Q: The target is NADPH-dependent FMN reductase from Methanoplanus, possibly one domain of it: MKVTGFVGSPRKNGNTAALVFKVLEGAEKAGAETELVYLCDYDFKDCQGCMHCKSSDSCRLEDGMQELYDKIRFSDAIVFGTPVYFSQMSGLMKNFIDRMYALIDREYNSRIDAGIKYSVVMTQGNPNRAAFRDITKTFDFAMHFFEGVNSGWVVAGGLAKPKDVLEQEDILDEAFETGIKLAGQNNSEETGI

The starting binder is a nanobody, numbered sequentially along its chain: QVKLEESGGGSVQAGGSLRLSCAASGHISSDGIMGWFRQVPGKEREGVARIHLLLGVTWYADSVRDRFTISQDNAKNTVYLQMNSLKLEDTAIYYCTLNENNLIGGEEAWKVWGQGTQVTVSS

The two are predicted to dock like this:
Amino acid sequence: MKVTGFVGSPRKNGNTAALVFKVLEGAEKAGAETELVYLCDYDFKDCQGCMHCKSSDSCRLEDGMQELYDKIRFSDAIVFGTPVYFSQMSGLMKNFIDRMYALIDREYNSRIDAGIKYSVVMTQGNPNRAAFRDITKTFDFAMHFFEGVNSGWVVAGGLAKPKDVLEQEDILDEAFETGIKLAGQNNSEETGI
Amino acid sequence: QVKLEESGGGSVQAGGSLRLSCAASGHISSDGIMGWFRQVPGKEREGVARIHLLLGVTWYADSVRDRFTISQDNAKNTVYLQMNSLKLEDTAIYYCTLNENNLIGGEEAWKVWGQGTQVTVSS
Repeated sequence: MKVTGFVGSPRKNGNTAALVFKVLEGAEKAGAETELVYLCDYDFKDCQGCMHCKSSDSCRLEDGMQELYDKIRFSDAIVFGTPVYFSQMSGLMKNFIDRMYALIDREYNSRIDAGIKYSVVMTQGNPNRAAFRDITKTFDFAMHFFEGVNSGWVVAGGLAKPKDVLEQEDILDEAFETGIKLAGQNNSEETGI
Repeated sequence: QVKLEESGGGSVQAGGSLRLSCAASGHISSDGIMGWFRQVPGKEREGVARIHLLLGVTWYADSVRDRFTISQDNAKNTVYLQMNSLKLEDTAIYYCTLNENNLIGGEEAWKVWGQGTQVTVSS
């Protein structure tokens, strides 16, 4: 089983990446192979709206997103990690989500295996963890096209400086447990087929 | 080529403290993970603690949680394992190790190993 965390923060040493990594540690504890991916390491354009992916099998843009498509295709589960910027996900994460449109064919069928599990990690300055809850609906809507299974949310608030999240032991524990759930369940009593 | 050199092992009474150091020579990725495994003769190595060098995220085995603390000094390419409240069962050879591929797994995921340093806890 492969779990890939995609970090949509431009700060590789920031709170978002740390919290995503903690989710991946939970997934590894449950037996998954894990990978941490910084979206900012990849040079890729916005979706151009050209619809080429609907008349062909893939996006025509020859940029860093092509490698990211492979990482999605070979993942059994995904963690999306984003800071909250101006009450929304980061532009980098939104760009990544927009480019996933190429994984849907002209009849709105998924080009990846149906039922991919996912979780979402959000980091925010506002201490009210519910303040930007509506962002979750955007992820859930996008993942609906892949019959995605939401395996949990982790929201860390009250963050001012890089690595502040490392002081929030309860949130780190929540992230770790989310990773365990995301990597699948105990199979001792029932086969999932 | 990266090399790891451990120091700080030795003998101590139960309840005492030791600090292990591991210095990396050569180029290491700032995005790497350094950590410690230990081995009791006749048993398999077990993970003790690790730290993500860029993110500062730490992990501890249940048997050492709250007694051991891993930390880093990036300027020296060195990690430390502070071992407090030592017990007889902490007696082992402690190995420093490095993983530079952002994959977490068992012993096989760790490709670079130090020579080991003996820690002996006596009553």

A: All structures and effects on binding described here come from prediction, and none from laboratory measurement.

Q: In what direction, if any, would histidine 52 to lysine, in the binder's CDR2, move binding?

A: Downward, by prediction. His52 rests against the target's Phe21, and lysine reaches the same residue. A flat ring probably suits that aromatic surface better than a flexible, charged chain does. The starting sequence remains the working design.

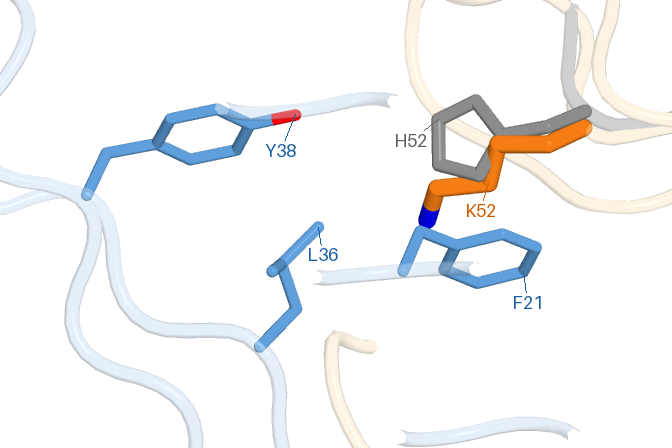
Histidine 52 to lysine near the target's Phe21, Leu36 and Tyr38, with the old side chain gray, the new one orange and target residues blue. Only one of the repeated predictions is pictured each time, with dashes for its possible hydrogen bonds; the text goes by what most predictions agree on, which may be fewer bonds.

Q: Would you keep or drop isoleucine 104 to leucine, in CDR3?

A: Keep it; predicted binding improves. Both side chains touch the target's Phe21, Glu25 and Glu28, but with leucine the binder's backbone also hydrogen-bonds to Thr34 in a target strand. Moving the side chain's branch farther from the backbone may help the loop settle there. This becomes the working design.

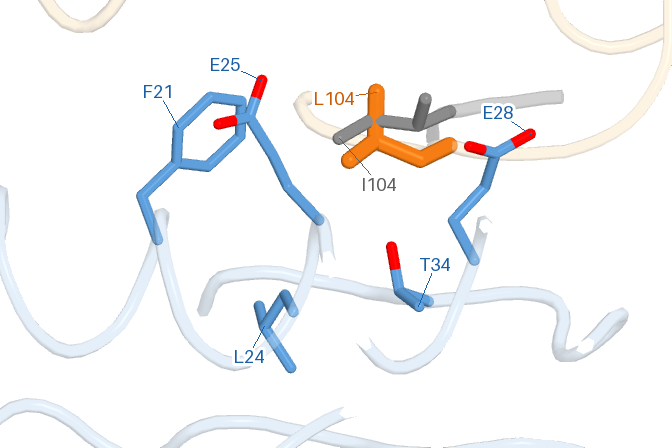
Isoleucine 104 to leucine beside the target's Phe21, Glu25, Glu28 and Thr34.

Q: Is leucine 55 to glycine, in CDR2, harmful or helpful to the complex?

A: Very harmful, the predictions say. Leu55 lies across the target's Asn13, Ala17, Ala18 and Phe21, and with glycine the binder has no reliable placement. Removing the side chain presumably leaves a largely nonpolar patch uncovered and loosens the loop. Leu55 stays.

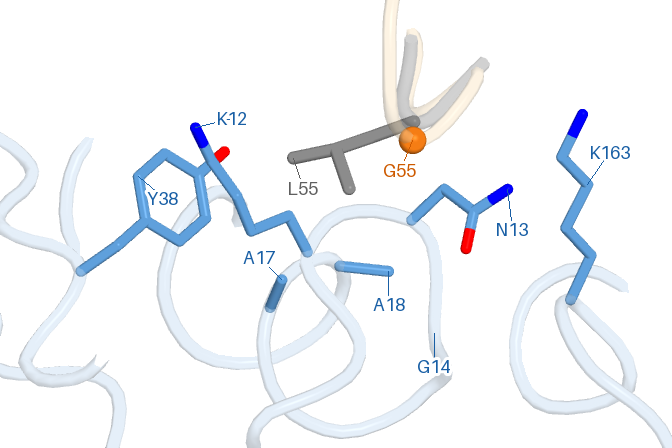
Leucine 55 to glycine near the target's Asn13, Ala17 and Ala18.

Q: Does glycine 106 to asparagine, in CDR3, make a weaker or stronger partner for the target?

A: Stronger, as modelled. Neither residue makes a lasting contact with the target, but the neighbouring binder residue, Gly105, gains a backbone hydrogen bond to the target's Glu28. The benefit may be indirect, with asparagine restricting a flexible loop to a useful shape. Asn106 joins the working design.

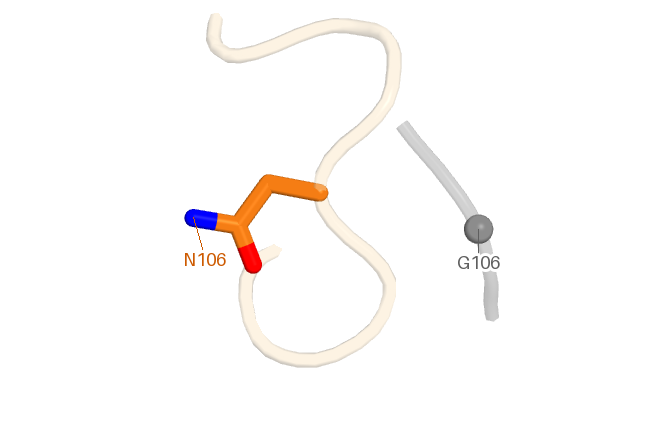
Glycine 106 to asparagine, with the old binder laid onto the new pose and no target residue close enough to draw.

Q: In short, what is the expected effect of changing leucine 104 to isoleucine, its original identity?

A: It is expected to diminish binding sharply. Isoleucine keeps the backbone bond to the target's Thr34 and the contacts with Phe21 and Glu28, while trading Glu25 for Leu24. The binder's Gly105 loses its bond to Glu28. Since the Thr34 bond survives, it cannot alone explain leucine's advantage; the fit of the side chain probably matters too. Leu104 stays.

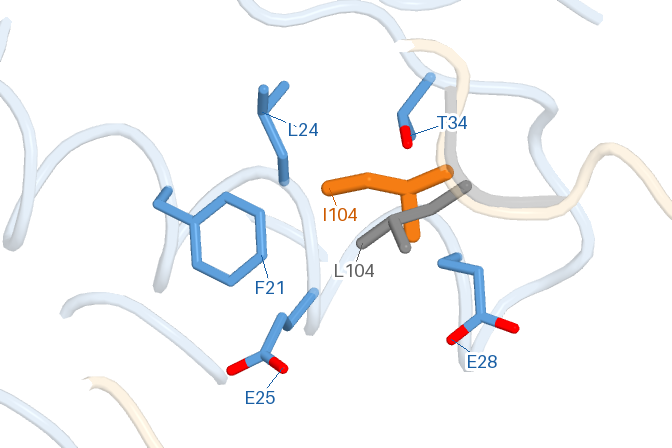
Leucine 104 to isoleucine among the target's Phe21, Leu24, Glu25, Glu28 and Thr34.

Q: Which way, if any, would leucine 104 to phenylalanine move binding?

A: Far downward, in the model. The ring touches the target's Phe21 and Glu28, and the Thr34 backbone bond holds, but the Glu25 contact goes, as does the bond from the binder's Gly105 to Glu28. A bulky, rigid ring may nudge the loop out of position, so the working design keeps leucine.

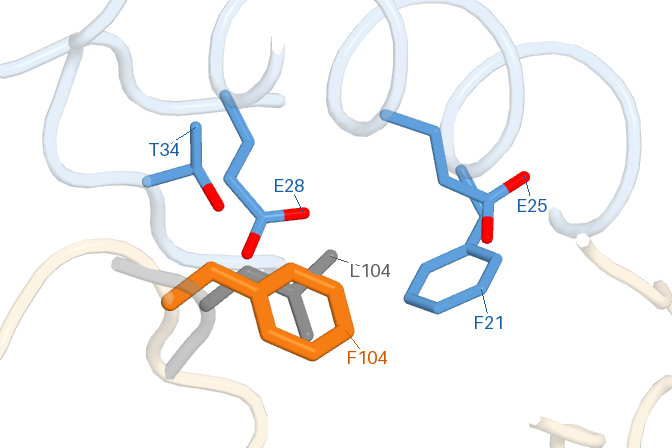
Leucine 104 to phenylalanine beside the target's Phe21, Glu25, Glu28 and Thr34.

Q: Would you keep or drop arginine 50 to methionine, in CDR2?

A: Drop it; predicted binding suffers badly. Arg50 forms salt bridges with Glu25 and Glu28, about a turn apart on a target helix. Methionine is long but has no charge to pair with them, which likely explains why no dependable complex emerges.

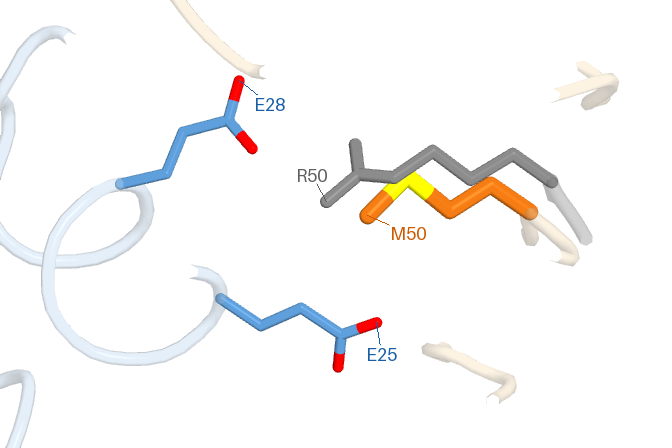
Arginine 50 to methionine opposite the target's Glu25 and Glu28.

Q: Does asparagine 102 to tryptophan, in CDR3, harm or help the complex?

A: It is predicted to do serious harm. Asn102 sits against the target's Leu36, and their backbones share a hydrogen bond. With tryptophan, the binder's position becomes uncertain. The large ring may not fit where the two backbones must approach closely. Asn102 is retained.

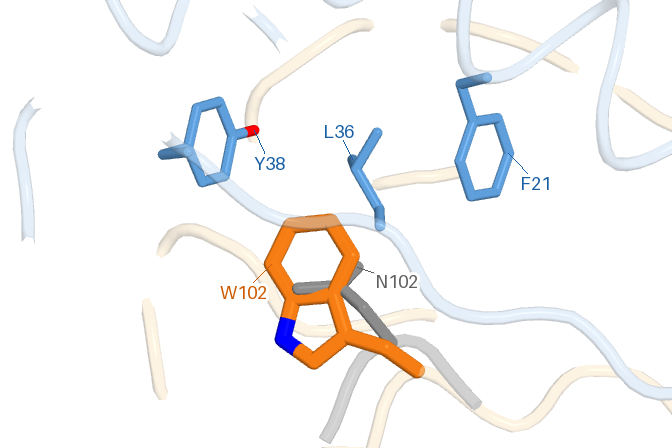
Asparagine 102 to tryptophan near the target's Phe21, Leu36 and Tyr38.

Q: Is the arginine 50 to asparagine variant a weaker or stronger partner?

A: Much weaker, it appears from the prediction, which finds no convincing way to seat it. Asparagine can donate hydrogen bonds, but it is short and neutral, so polarity alone seems unable to replace arginine's salt bridges to the target's Glu25 and Glu28. Arg50 stays.

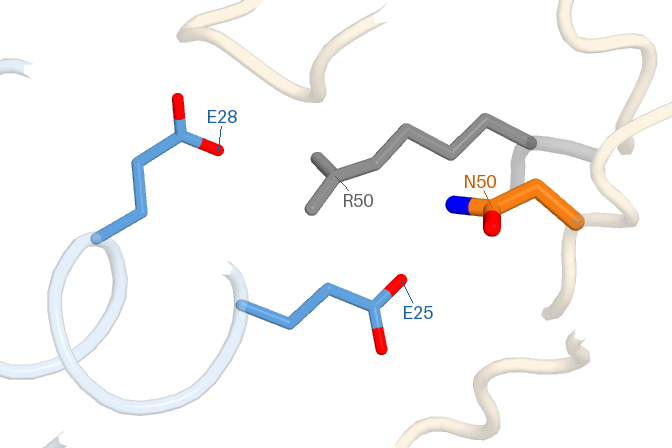
Arginine 50 to asparagine facing the target's Glu25 and Glu28.

Q: What effect is expected from leucine 54 to isoleucine, in CDR2?

A: A large loss of predicted binding. Leu54 touches Lys12 and Asn13 in a target loop, and its backbone hydrogen-bonds to the target's Lys163. Isoleucine preserves all but the Lys12 contact. That is a small change for so large a drop; branching next to the backbone may be awkward here. The substitution is set aside.

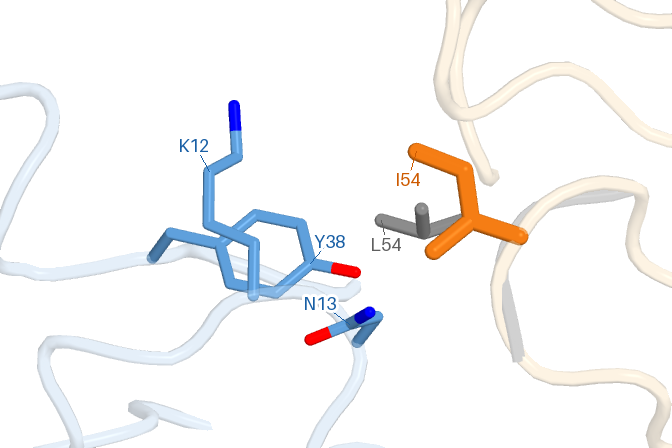
Leucine 54 to isoleucine near the target's Lys12, Asn13 and Tyr38.

Q: In what direction, if any, would leucine 103 to isoleucine, in CDR3, shift binding?

A: Upward, as computed. Leucine touches Glu35 on the target strand, while isoleucine reaches Glu33 as well. The binder's Asn106 now also meets Glu33 and hydrogen-bonds to it, although the binder's Leu104 loses touch with the target's Glu25. Side chains branched near the backbone favor extended conformations, which may suit a segment running along a strand. Ile103 enters the working design.

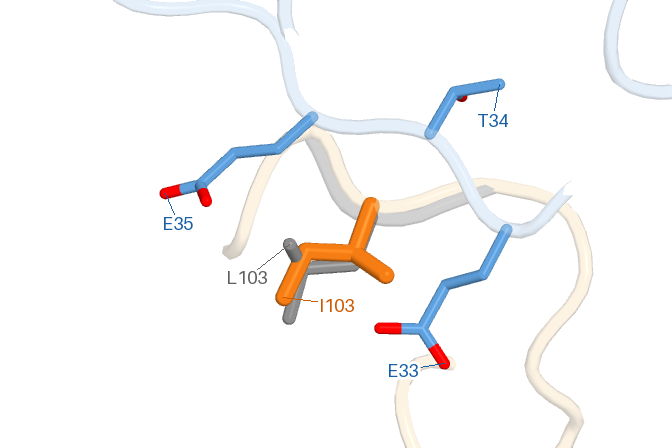
Leucine 103 to isoleucine alongside the target's Glu33, Thr34 and Glu35.

Q: Would you keep or drop leucine 55 to valine?

A: Drop it; modelled binding suffers. Valine still covers the target's Asn13, Ala17 and Ala18 but no longer reaches Phe21. It seems to supply only part of leucine's nonpolar surface, though enough to keep the binder in place, which glycine does not.

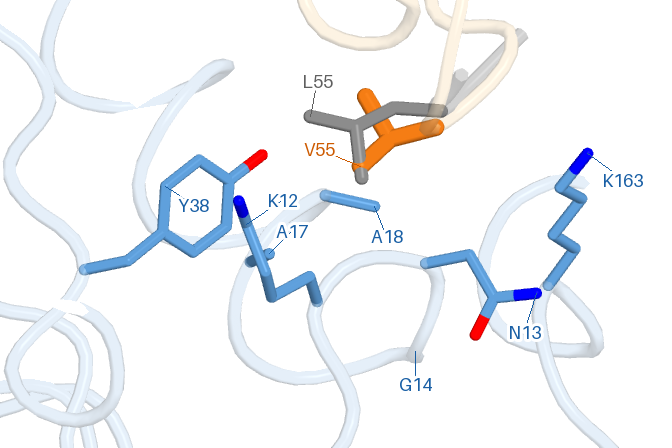
Leucine 55 to valine near the target's Asn13, Ala17 and Ala18.

Q: Is arginine 50 to threonine harmful or helpful?

A: Severely harmful, by prediction. Threonine is small and uncharged, and the arrangement in which Arg50 pairs with the target's Glu25 and Glu28 gives way to no trustworthy one. Together with methionine and asparagine, this suggests a need for positive charge with long reach. Arg50 remains.

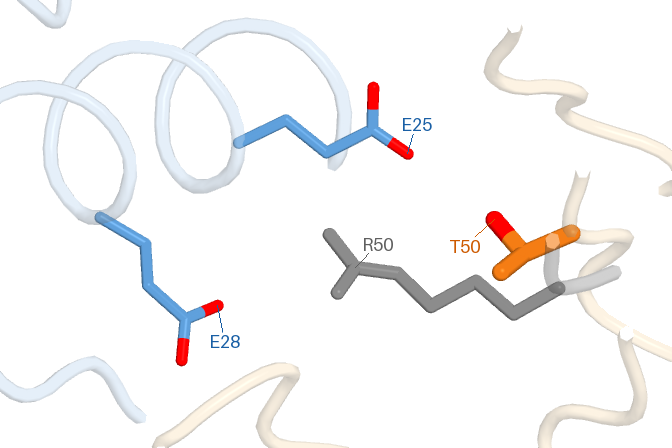
Arginine 50 to threonine across from the target's Glu25 and Glu28.

Q: Does leucine 104 to methionine give a weaker or stronger partner?

A: A far weaker one, as modelled. The backbone bond to the target's Thr34 persists, but leucine's contacts with Phe21 and Glu28 disappear. Methionine is similarly nonpolar, yet its flexible, unbranched chain apparently fails to settle against the target helix. The working design keeps Leu104.

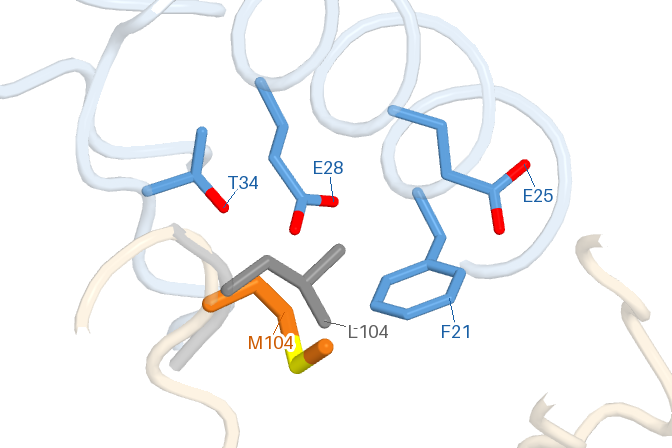
Leucine 104 to methionine near the target's Phe21, Glu25, Glu28 and Thr34.

Q: Briefly, what should asparagine 102 to aspartate do to binding?

A: It is expected to diminish it greatly. Where asparagine lies against the target's Leu36 with their backbones bonded, aspartate yields no credible docking. The two are nearly the same size, so chemistry is the likelier cause: a negative charge may be unwelcome beside a nonpolar residue on a glutamate-rich strand. Asn102 stays.

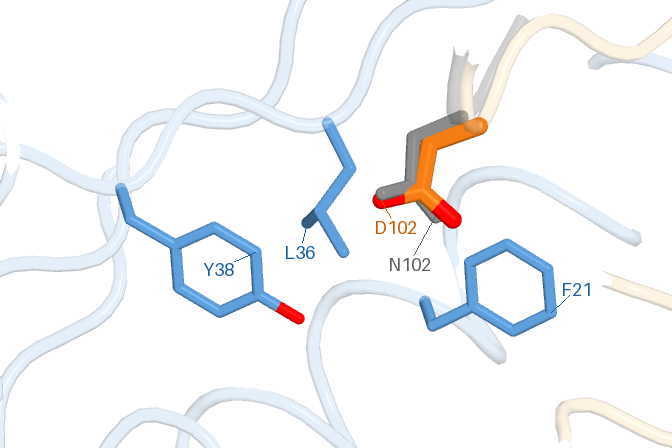
Asparagine 102 to aspartate near the target's Phe21, Leu36 and Tyr38.

Q: Which way, if any, would leucine 54 to histidine move binding?

A: Neither way; predicted binding stays about level. Histidine keeps the contact with the target's Asn13 and the backbone bond to Lys163, but loses Lys12. Elsewhere, the binder's Leu104 regains the target's Glu25, and the binder's Asp31 stops resting against the target's Tyr38. Isoleucine also loses Lys12 and fares far worse, so that contact alone is unlikely to explain its drop. With no clear gain, Leu54 remains.

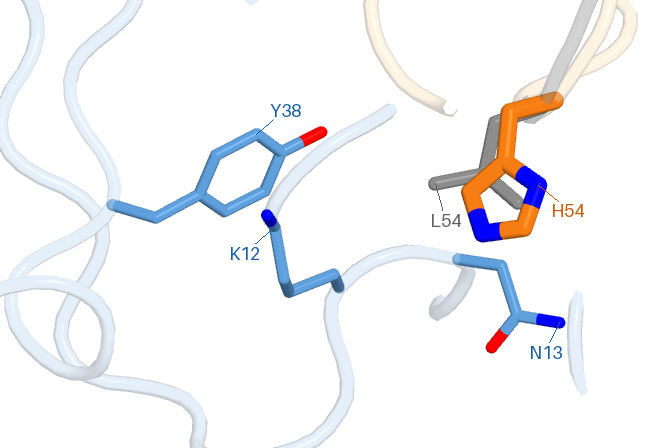
Leucine 54 to histidine beside the target's Lys12, Asn13 and Tyr38.

Q: Would you keep or drop leucine 55 to phenylalanine?

A: Drop it; computed binding falls steeply. The ring retains the target's Ala17, Ala18 and Phe21 and reaches Leu36, but gives up Asn13, while the binder's Val57 loses the target's Ala18. Extra bulk may push the loop off the helix. With glycine and valine also worse, leucine looks well sized for this patch.

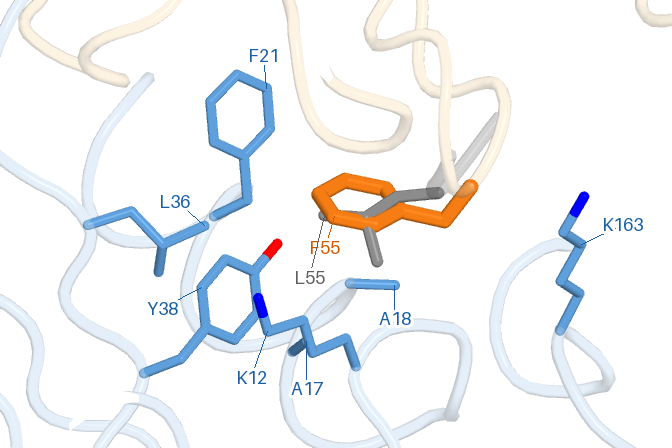
Leucine 55 to phenylalanine among the target's Ala17, Ala18, Phe21 and Leu36.

Q: With Ile103 now in the working design, is leucine 104 to isoleucine harmful or helpful?

A: Very harmful, according to the prediction. Isoleucine holds the target's Glu28 and the Thr34 backbone bond but loses Phe21. It keeps Phe21 in the earlier design and does poorly there too, so no single lost contact accounts for both results. Leucine's overall shape seems to fit better, and it stays.

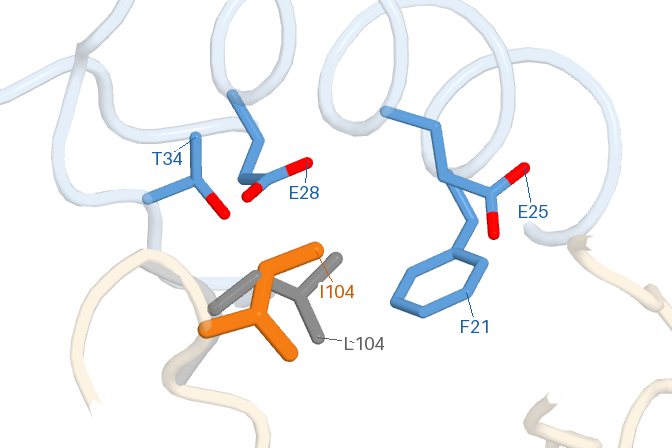
Leucine 104 to isoleucine in the Ile103 design, near the target's Phe21, Glu25, Glu28 and Thr34.

Q: Which design is best overall?

A: The one combining isoleucine 104 to leucine, glycine 106 to asparagine and leucine 103 to isoleucine, all in CDR3. It is predicted to bind far better than the start, with a confidently modelled interface: QVKLEESGGGSVQAGGSLRLSCAASGHISSDGIMGWFRQVPGKEREGVARIHLLLGVTWYADSVRDRFTISQDNAKNTVYLQMNSLKLEDTAIYYCTLNENNILGNEEAWKVWGQGTQVTVSS

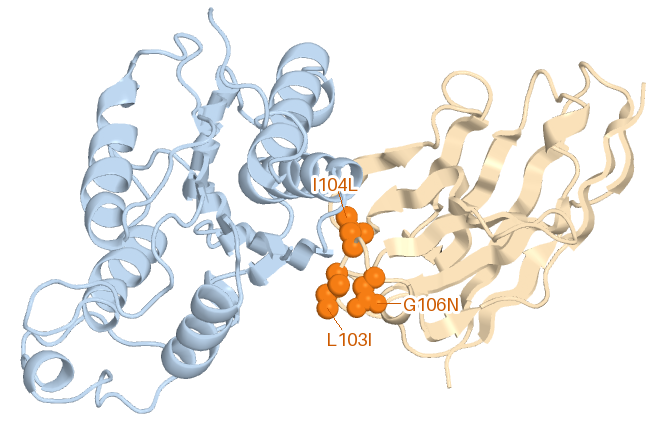
The whole final complex, with the target pale blue, the binder pale orange and the side chains that differ from the start as orange spheres.

Q: What does this target want from a binder?

A: The predictions favor nonpolar cover around the target's Phe21, paired with positive charge for its Glu25 and Glu28. On the binder, that means arginine at 50, histidine over lysine at 52, and leucine at 55 and 104. Position 54 accepts leucine or histidine.

Along the target strand from Glu33 to Leu36, they favor backbone hydrogen bonds from a neutral, compact Asn102 and from Leu104, with the branched Ile103 between them. Asn106 appears to shape that loop and, with Ile103 present, bonds to the target's Glu33.

The binder's Asp31, Ile33, Val57, Thr58 and Trp59 also contact the target, and its framework Asp62 forms a salt bridge with the target's Lys29, but no substitution tests their importance.

The predictions argue against uncharged residues at binder position 50, bulk or negative charge at 102, smaller or larger residues at 55, and isoleucine, phenylalanine or methionine at 104. Even similar side chains need judging site by site: isoleucine in place of leucine improves predicted binding at 103 and sharply reduces it at 54 and 104.